Mutating a minibinder against UPF0200 protein Smar_1234

The starting design is an 89-residue minibinder that lays its β-strands and a long loop against the helices and loops of UPF0200 protein Smar_1234 from Staphylothermus marinus. All structures and binding effects described here are computed, not measured.

Target sequence: MKLFIVLVAGMPGAGKSIVSKAARDLGLPVYNMGDVIRMETSRLYGIITPETMRETSRRVRKLYGEDYVARKTIEQIKEKRGVIVVDGVRSLVEVEVFKKYAETVILAVHASPKTRFERIRKRNRPGDPDNWEDFVKRDLTELQFGLGNVIALADYMIVNEGSIEEAYRGAYNILKKLVEKNAKDNSDS

Starting binder: MAELKSYEYVTDNAVLFRFWIDDEENDDDYLGSVIIRKDPDTDDYTPQGLQFSDGYDDGEPYVIEGDDDYPEVIKEAIEKAIEKFKELQ

Predicted structure:
């Protein structure tokens, strides 16, 4: 049994947490790439704000490369075998880093911008955009990282426009099949 | 309910804690994280950055400011993280 990575990608508000919930229910570890930026921000500035996070994100990529966040995420992975989930991939450069490390697939979660905005507004968490203009600015930022390319080239897609139960079941079934495939030794001849 | 899943040292005085959050008040559950900083001179423990996994979970922080602006389950997670940090000392 080898390490197998499921990279989860989705625009803000698409509902990537449905995959994390399915992973939890299957007993799979989940890592978030954003944790790298939070840790670097804490280290560099001692204070975490939206501004210091953005500056950190820009600075670490400029100084250490576009693949840095993926490389640091891999350093945090404790498991040497089995299926794990990594949330927050934003570029094909990052995808290639994970593929060089372990067998990797991309699972995308999609919802329309209108649906995603309504979900973000309803949750009303600190730091969320509270108007359409700021929401679009966040989307464009993610697209500039290359997230659209990752989603377009995903191996699996969950369209989260309907019931949460259908999206959850879809995520659960995909993850369960990957766990079963990994347990059978991925040594296909 | 807040369930501690893992932790990672940022520095000797800063630890990132990962939680599964079951927020029944808002009918929501997700993976979140918080960094707890320890002031080595005062032994004060303060939370930094909280991220929810949905919609903005990558690269955008929530700044925890003040005392009472967030759900009780988030307060529970912070308390558990500080307690765990103290145990690691």
């Amino acid at each position: 049994m080898k390490l197998f990575i499921v990279l989860v990608a989705g625009m803000p508000g698409a509902g990537k947490s449905i995959v994390s919930k399915a992973a939890r229910d299957l007993g799979l570890p989940v890592y978030n790439m954003g944790d790298v930026i939070r840790m670097e921000t804490s280290r560099l500035y001692g204070i975490i704000t939206p501004e210091t996070m953005r500056e950190t994100s820009r600075r670490v990529r400029k100084l250490y490369g576009e693949d840095y966040v993926a490389r640091k995420t891999i350093e945090q992975i404790k498991e040497k075998r089995g299926v794990i989930v990594v949330d927050g991939v934003r570029s094909l450069v990052e995808v290639e880093v994970f593929k060089k490390y372990a067998e990797t697939v991309i699972l995308a979660v999609h919802a329309s911008p209108k649906t995603r905005f309504e979900r973000i507004r309803k949750r009303n968490r600190p730091g969320d955009p509270d108007n359409w203009e700021d929401f679009v600015k966040r989307d464009l930022t993610e697209l500039q990282f290359g997230l659209g390319n990752v989603i377009a080239l995903a191996d699996y897609m969950i369209v989260n426009e309907g019931s949460i139960e259908e999206a959850y079941r879809g995520a659960y079934n995909i993850l369960k099949k990957l766990v079963e495939k990994n347990a059978k030794d991925n040594s296909d001849s | 309910m807040a369930e501690l899943k893992s932790y990672e040292y940022v520095t000797d005085n800063a630890v990132l804690f990962r939680f599964w959050i079951d927020d029944e008040e808002n009918d929501d559950d997700y993976l979140g994280s918080v960094i707890i900083r320890k002031d080595p001179d005062t032994d004060d423990y303060t939370p930094q950055g909280l991220q929810f996994s949905d919609g903005y979970d990558d690269g955008e922080p929530y700044v925890i400011e003040g005392d009472d602006d967030y759900p009780e389950v988030i307060k529970e997670a912070i308390e558990k993280a500080i307690e765990k940090f103290k145990e690691l000392q």

On the binder's strands, Val10, Leu16 and Ile35 gather around target Met39, Leu31 meets target Val30, and Trp20 lies against target Ser20, Lys21 and Arg24. Acidic binder residues pair with several target lysines and arginines. Each design below mutates the parent, meaning the best binder so far.

1. The mutation p.Ile35Val shortens a strand residue that touches target Arg38, Met39 and Ser42. It is predicted to be tolerated, with no real change, so the parent stays. Val35 touches target Ile48 instead, which may offset the lost contacts.

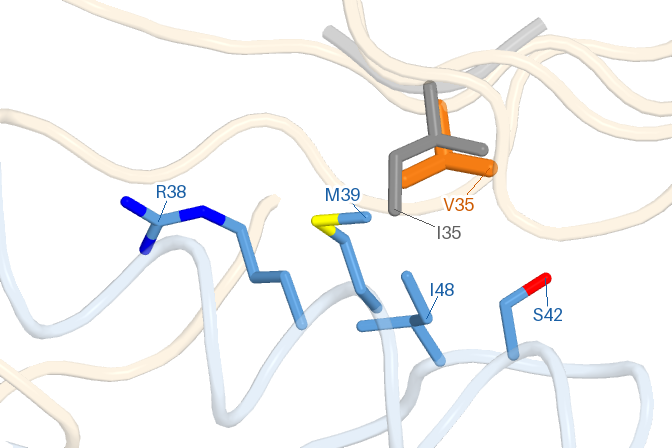
The site of p.Ile35Val, with the old side chain gray, the new one orange, and target Arg38, Met39, Ser42 and Ile48 blue. In every panel, a dashed line is a polar contact in that particular model; some don't hold up in repeat predictions, and the text doesn't count them.

2. In p.Asp29Glu/p.Ser53Asp/p.Gly55Ser, the original strand residue Asp29 pairs with target Lys21, while in the loop Ser53 grazes target Arg125 and Gly55 has no lasting partner. The combination is predicted to be advantageous and becomes the parent. Glu29 keeps the salt bridge and adds a backbone hydrogen bond to target Ser17. Asp53 also meets Ser17, despite the nearby negative charge of target Asp87, and Ser55 brushes target Arg138. Closer engagement of Ser17 may help, but no single mutation can be credited.

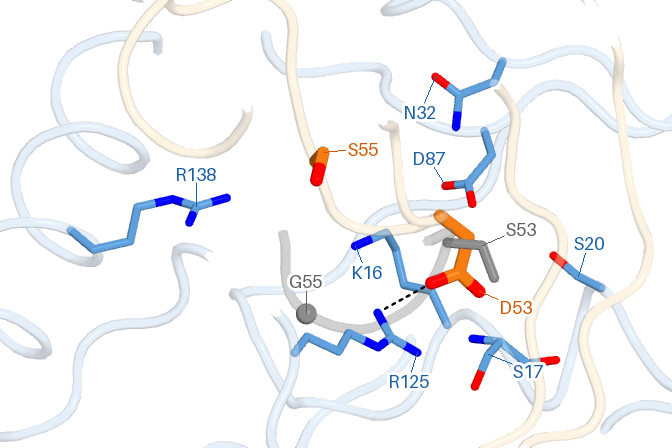
The sites of p.Ser53Asp/p.Gly55Ser, with target residues including Ser17, Asp87, Arg125 and Arg138.

3. The pair p.Glu29Thr/p.Phe52Trp replaces the glutamate bridged to target Lys21 and a loop ring resting against target Arg125 and Pro126. It is predicted to be slightly damaging and is dropped. In a shifted pose, Thr29 touches Lys21 without a salt bridge, while Trp52 leaves Pro126 and adds a backbone hydrogen bond to Arg125. Either the lost charge or the bulkier ring could be responsible.

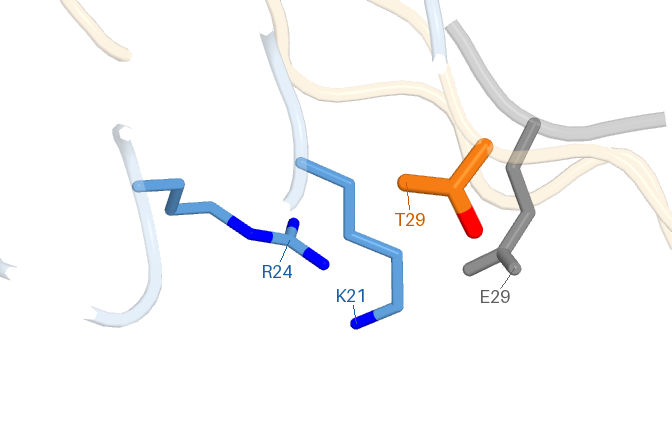
The site of p.Glu29Thr, with target Lys21 and Arg24.

4. Two hydrophobic strand residues change in p.Leu31Tyr/p.Ile35Asn: Leu31 contacts target Val30, and Ile35 contacts target Arg38. This design is predicted to be damaging, and the parent is retained. Tyr31 keeps Val30 and reaches target Ser20, while Asn35 hydrogen-bonds to target Ser42 and touches Ile48. Binder Ser33 loses its hydrogen bond to Arg38. The new polar groups may cost more to remove from water than their contacts repay.

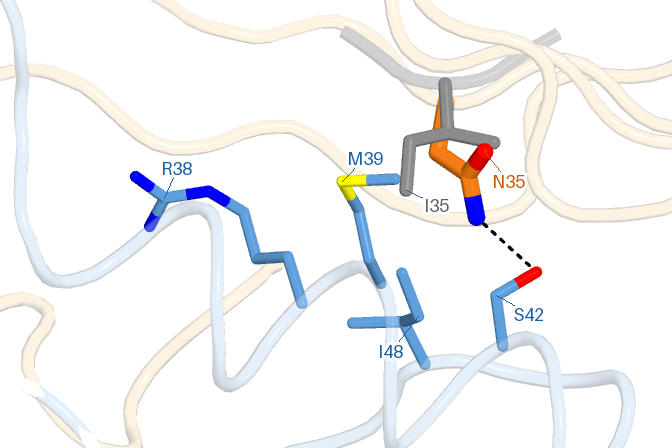
The site of p.Ile35Asn, with target Arg38, Met39, Ser42 and Ile48.

5. The mutation p.Thr42Asp puts a charge on a loop residue with no persistent target contact. It is predicted to be tolerated but brings no gain, and is not kept. Asp42 finds no partner either, which probably explains the neutral result.

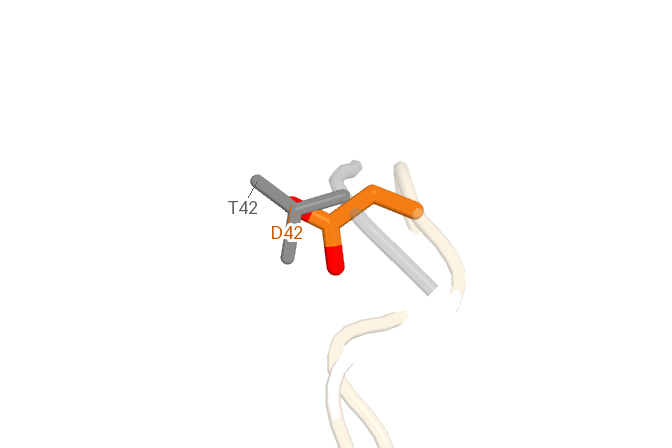
The site of p.Thr42Asp, with no target residue near enough to draw.

6. With p.Asp53Leu/p.Asp57Gln, the loop loses two acids: Asp53, near target Ser17 and Asp87, and Asp57, which touches target Ile37 and pairs with Arg61 and Arg90. The exchange is predicted to be tolerated, leaving the parent in place. Leu53 lies against target Ser20, Asn32 and Asp87. Gln57 nestles among target Met33, Gly34, Val69 and Arg90, hydrogen-bonding to Arg61, Glu94 and the Gly88 backbone. These contacts may roughly compensate for the salt bridges.

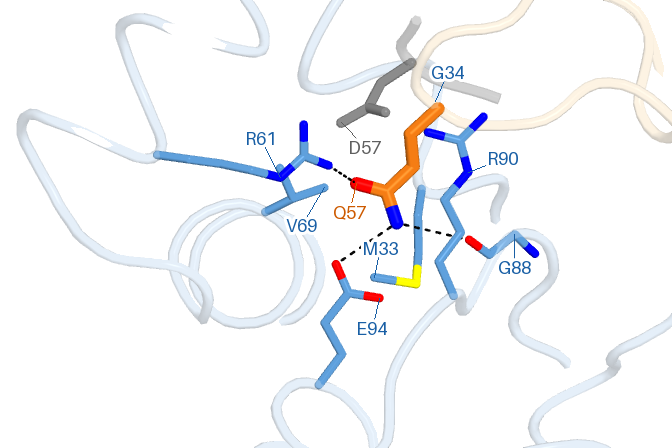
The site of p.Asp57Gln, with target residues including Gly34, Arg61, Arg90 and Glu94.

7. The design p.Trp20Tyr/p.Tyr30Phe/p.Glu60Tyr alters the tryptophan over target Ser20, Lys21 and Arg24, the tyrosine beside target Arg125, and the glutamate paired with target Arg54. Together these are predicted to be tolerated, without displacing the parent. Tyr20 retains only Arg24, Phe30 stays on Arg125, and Tyr60 trades the salt bridge for contact with target Arg38, Ile48 and Met53. Gains and losses plausibly cancel.

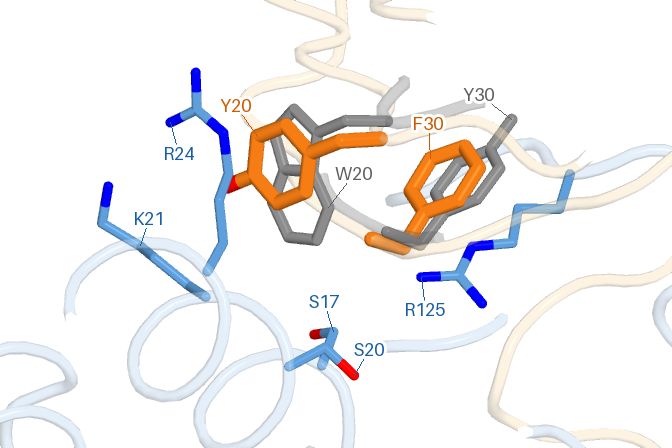
The sites of p.Trp20Tyr/p.Tyr30Phe, with target Ser17, Ser20, Lys21, Arg24 and Arg125.

8. In p.Val10Trp/p.Leu31Trp/p.Ser55Gln, three side chains grow. Val10 sits against target Met39 and Arg43, Leu31 meets target Val30, and Ser55 just reaches target Arg138. The result is predicted to be severely damaging and is discarded. No reliable binding arrangement emerges, so new contacts cannot be described. One possibility is that tryptophan at one or both strand positions holds the sheet away from the target.

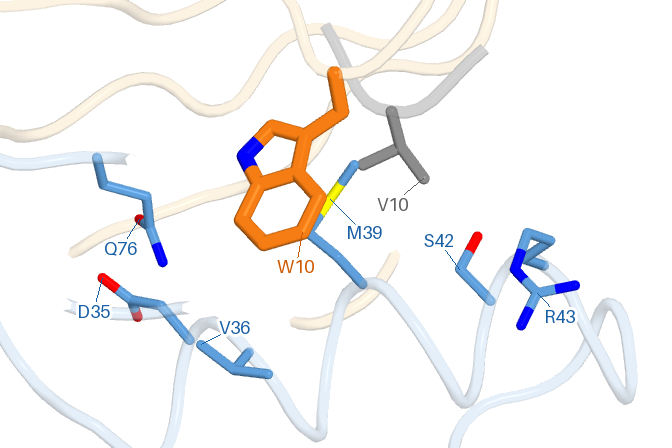
The site of p.Val10Trp, with target residues including Asp35, Met39 and Arg43.

9. The mutations p.Phe52Tyr/p.Pro71Leu affect two loop residues touching target Pro126, with Phe52 also against target Arg125. They are predicted to be tolerated, and the parent stands. The pose shifts and neither new residue holds a target contact. Salt bridges gained from binder Glu8 to target Lys78 and binder Asp22 to target Arg24 may compensate.

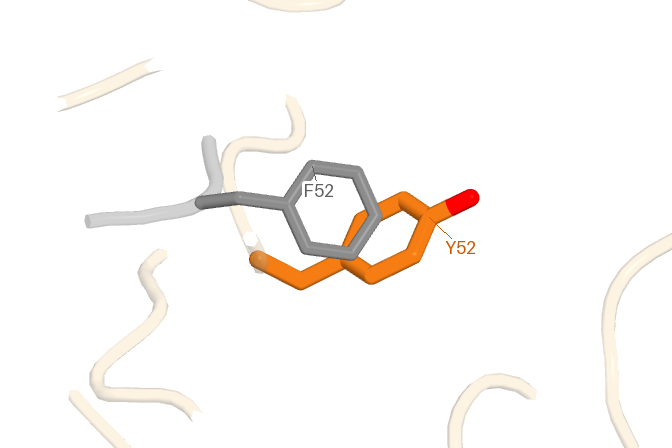
The site of p.Phe52Tyr, with the old binder overlaid on the new pose and no target residue near enough to draw.

10. In p.Asp28Glu/p.Ser55Glu/p.Tyr70Met, the outgoing Asp28 touches target Arg123 and pairs with Arg125, while binder Ser55 and Tyr70 skim target Arg138 and Pro126, respectively. The set is predicted to be tolerated and is not carried forward. Glu28 keeps the salt bridge, Glu55 pairs with Arg123 and Arg138, and Met70 has no stable partner. The binder also shifts, separating its Tyr30 from target Arg125, which may help cancel the benefit of the new charge pairs.

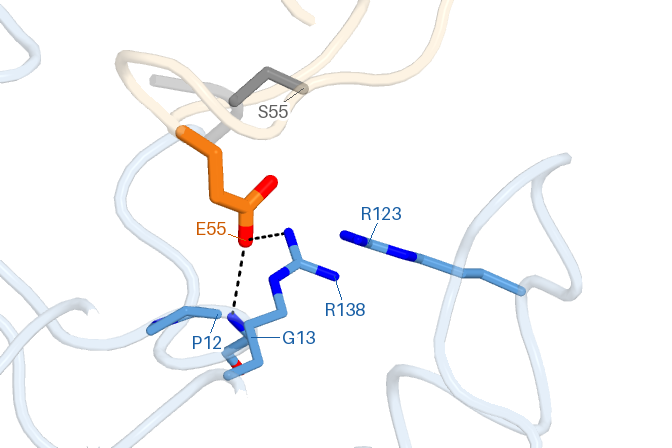
The site of p.Ser55Glu, with target Pro12, Gly13, Arg123 and Arg138.

11. The single mutation p.Pro71Thr replaces the loop proline that leans on target Pro126. It is predicted to be tolerated, with no change of parent. The pose moves and Thr71 makes no lasting target contact, suggesting that the proline's contact is dispensable.

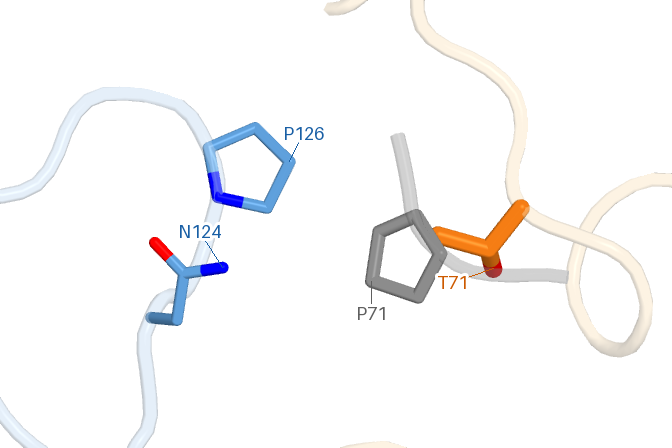
The site of p.Pro71Thr, with target Asn124 and Pro126.

12. The pair p.Glu29Thr/p.Gln51Arg changes the partner of target Lys21 and Ser17, along with a loop glutamine lying against target Arg38. Predicted to be slightly advantageous, it becomes the parent. Thr29 touches Lys21 without a salt bridge. Arg51 extends across target Asn32, Gly34 and Arg38 and pairs with Asp35, which may outweigh repulsion from Arg38. Since Thr29 also appears in design 3, the differing outcomes point to its companions, Arg51 here and Trp52 there.

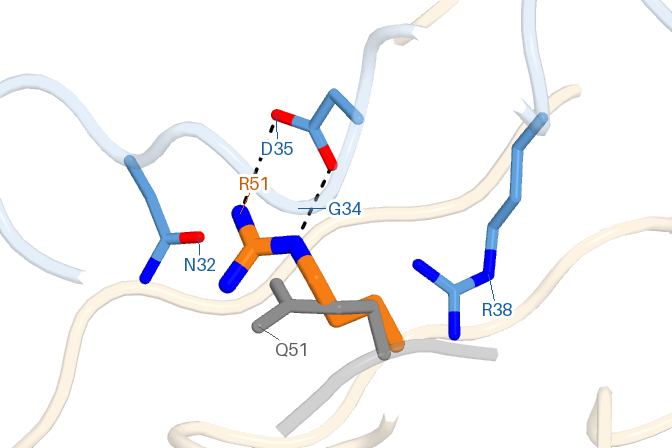
The site of p.Gln51Arg, with target Asn32, Gly34, Asp35 and Arg38.

13. On its own, p.Asp28Glu lengthens a strand acid that hydrogen-bonds to target Ser17 and pairs with Arg125. This is predicted to be slightly advantageous and gives the new parent. Glu28 keeps only the salt bridge. Longer reach might improve its geometry, but the contacts do not explain the gain.

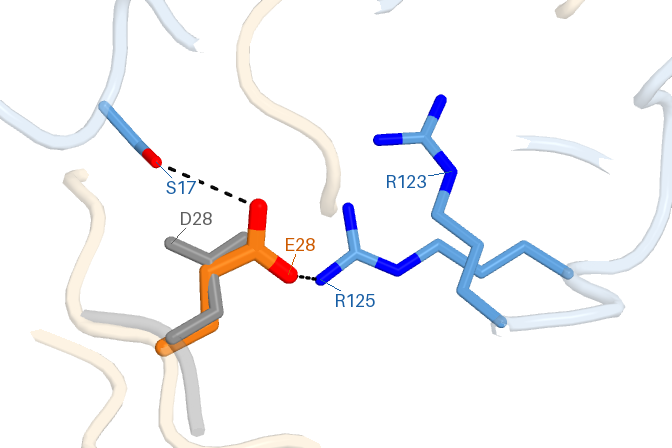
The site of p.Asp28Glu, with target Ser17, Arg123 and Arg125.

14. The mutation p.Asp57Pro removes a loop acid paired with target Arg90. It is predicted to be slightly advantageous and is carried forward. Pro57 rests against target Gly34 and Arg90, and binder Asp54 gains a salt bridge to target Arg125. Proline may steady a useful loop shape, and, as design 6 also suggests, this position seems not to need a charge.

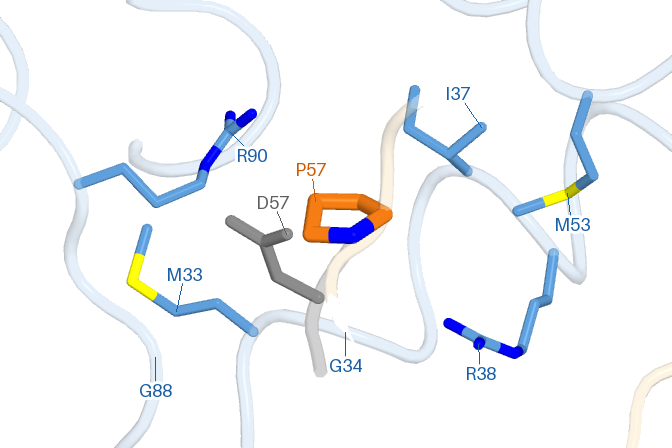
The site of p.Asp57Pro, with target residues including Gly34, Ile37 and Arg90.

15. In p.Ile35Val/p.Phe52Trp/p.Gly66Asn, the original Ile35 touches target Arg38, Phe52 touches target Arg125, and the loop residue Gly66 has no regular partner. The combination is predicted to be damaging, so the parent remains. Val35 adds target Ile48, Trp52 adds a backbone hydrogen bond to Arg125, and Asn66 stays unengaged. The binder's first strand loses contacts with target Arg24, Met39 and Arg43, which may account for the decline. Trp52 is a suspect, given design 3, but is never tested alone.

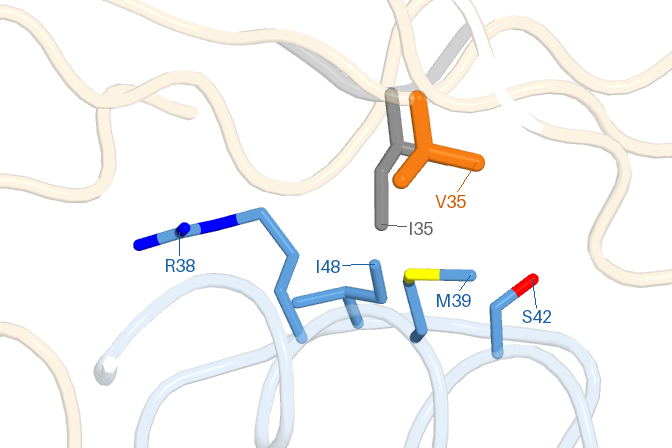
The site of p.Ile35Val, with target Arg38, Met39, Ser42 and Ile48.

The best binder overall is design 14. Relative to the start it carries p.Asp28Glu/p.Asp29Thr/p.Gln51Arg/p.Ser53Asp/p.Gly55Ser/p.Asp57Pro, a set predicted to be strongly advantageous, with a confidently modelled interface.

Final binder: MAELKSYEYVTDNAVLFRFWIDDEENDETYLGSVIIRKDPDTDDYTPQGLRFDDSYPDGEPYVIEGDDDYPEVIKEAIEKAIEKFKELQ

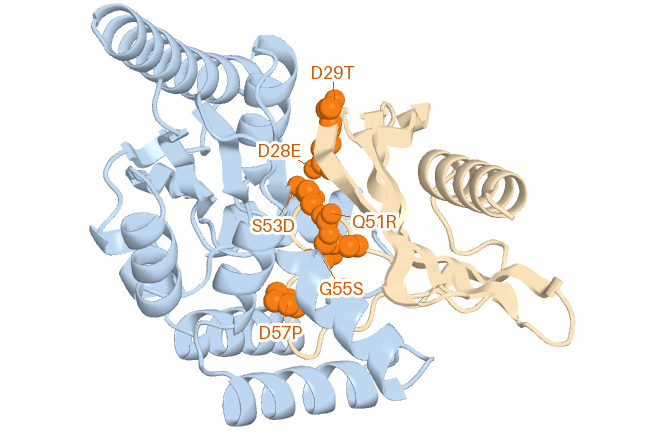
The final complex, with the target pale blue, the binder pale orange, and side chains that differ from the start as orange spheres.

Against this target, the predictions favor modest hydrophobic side chains on the binder's sheet: Val10 and Leu16 at target Met39, Leu31 at target Val30, and Ile35 at target Arg38. Binder aromatics lie along target arginines, with Trp20 at Arg24, Tyr30 and Phe52 at Arg125, and Tyr56 at Arg90 and Arg138.

They also favor acids facing the target's basic residues: binder Glu28, Asp53 and Asp54 around target Arg125, and binder Asp58 at target Arg61 and Arg90. Placement appears to matter more than total charge, since the preferred design puts arginine at binder position 51, opposite target Asp35, and uncharged proline at binder position 57.

Added salt bridges bring no assured gain, and a charge away from the interface offers none. The combinations to avoid are those containing tryptophan at binder positions 10, 31 or 52, or polar replacements at 31 and 35, although each of these cautions rests on mutations made together.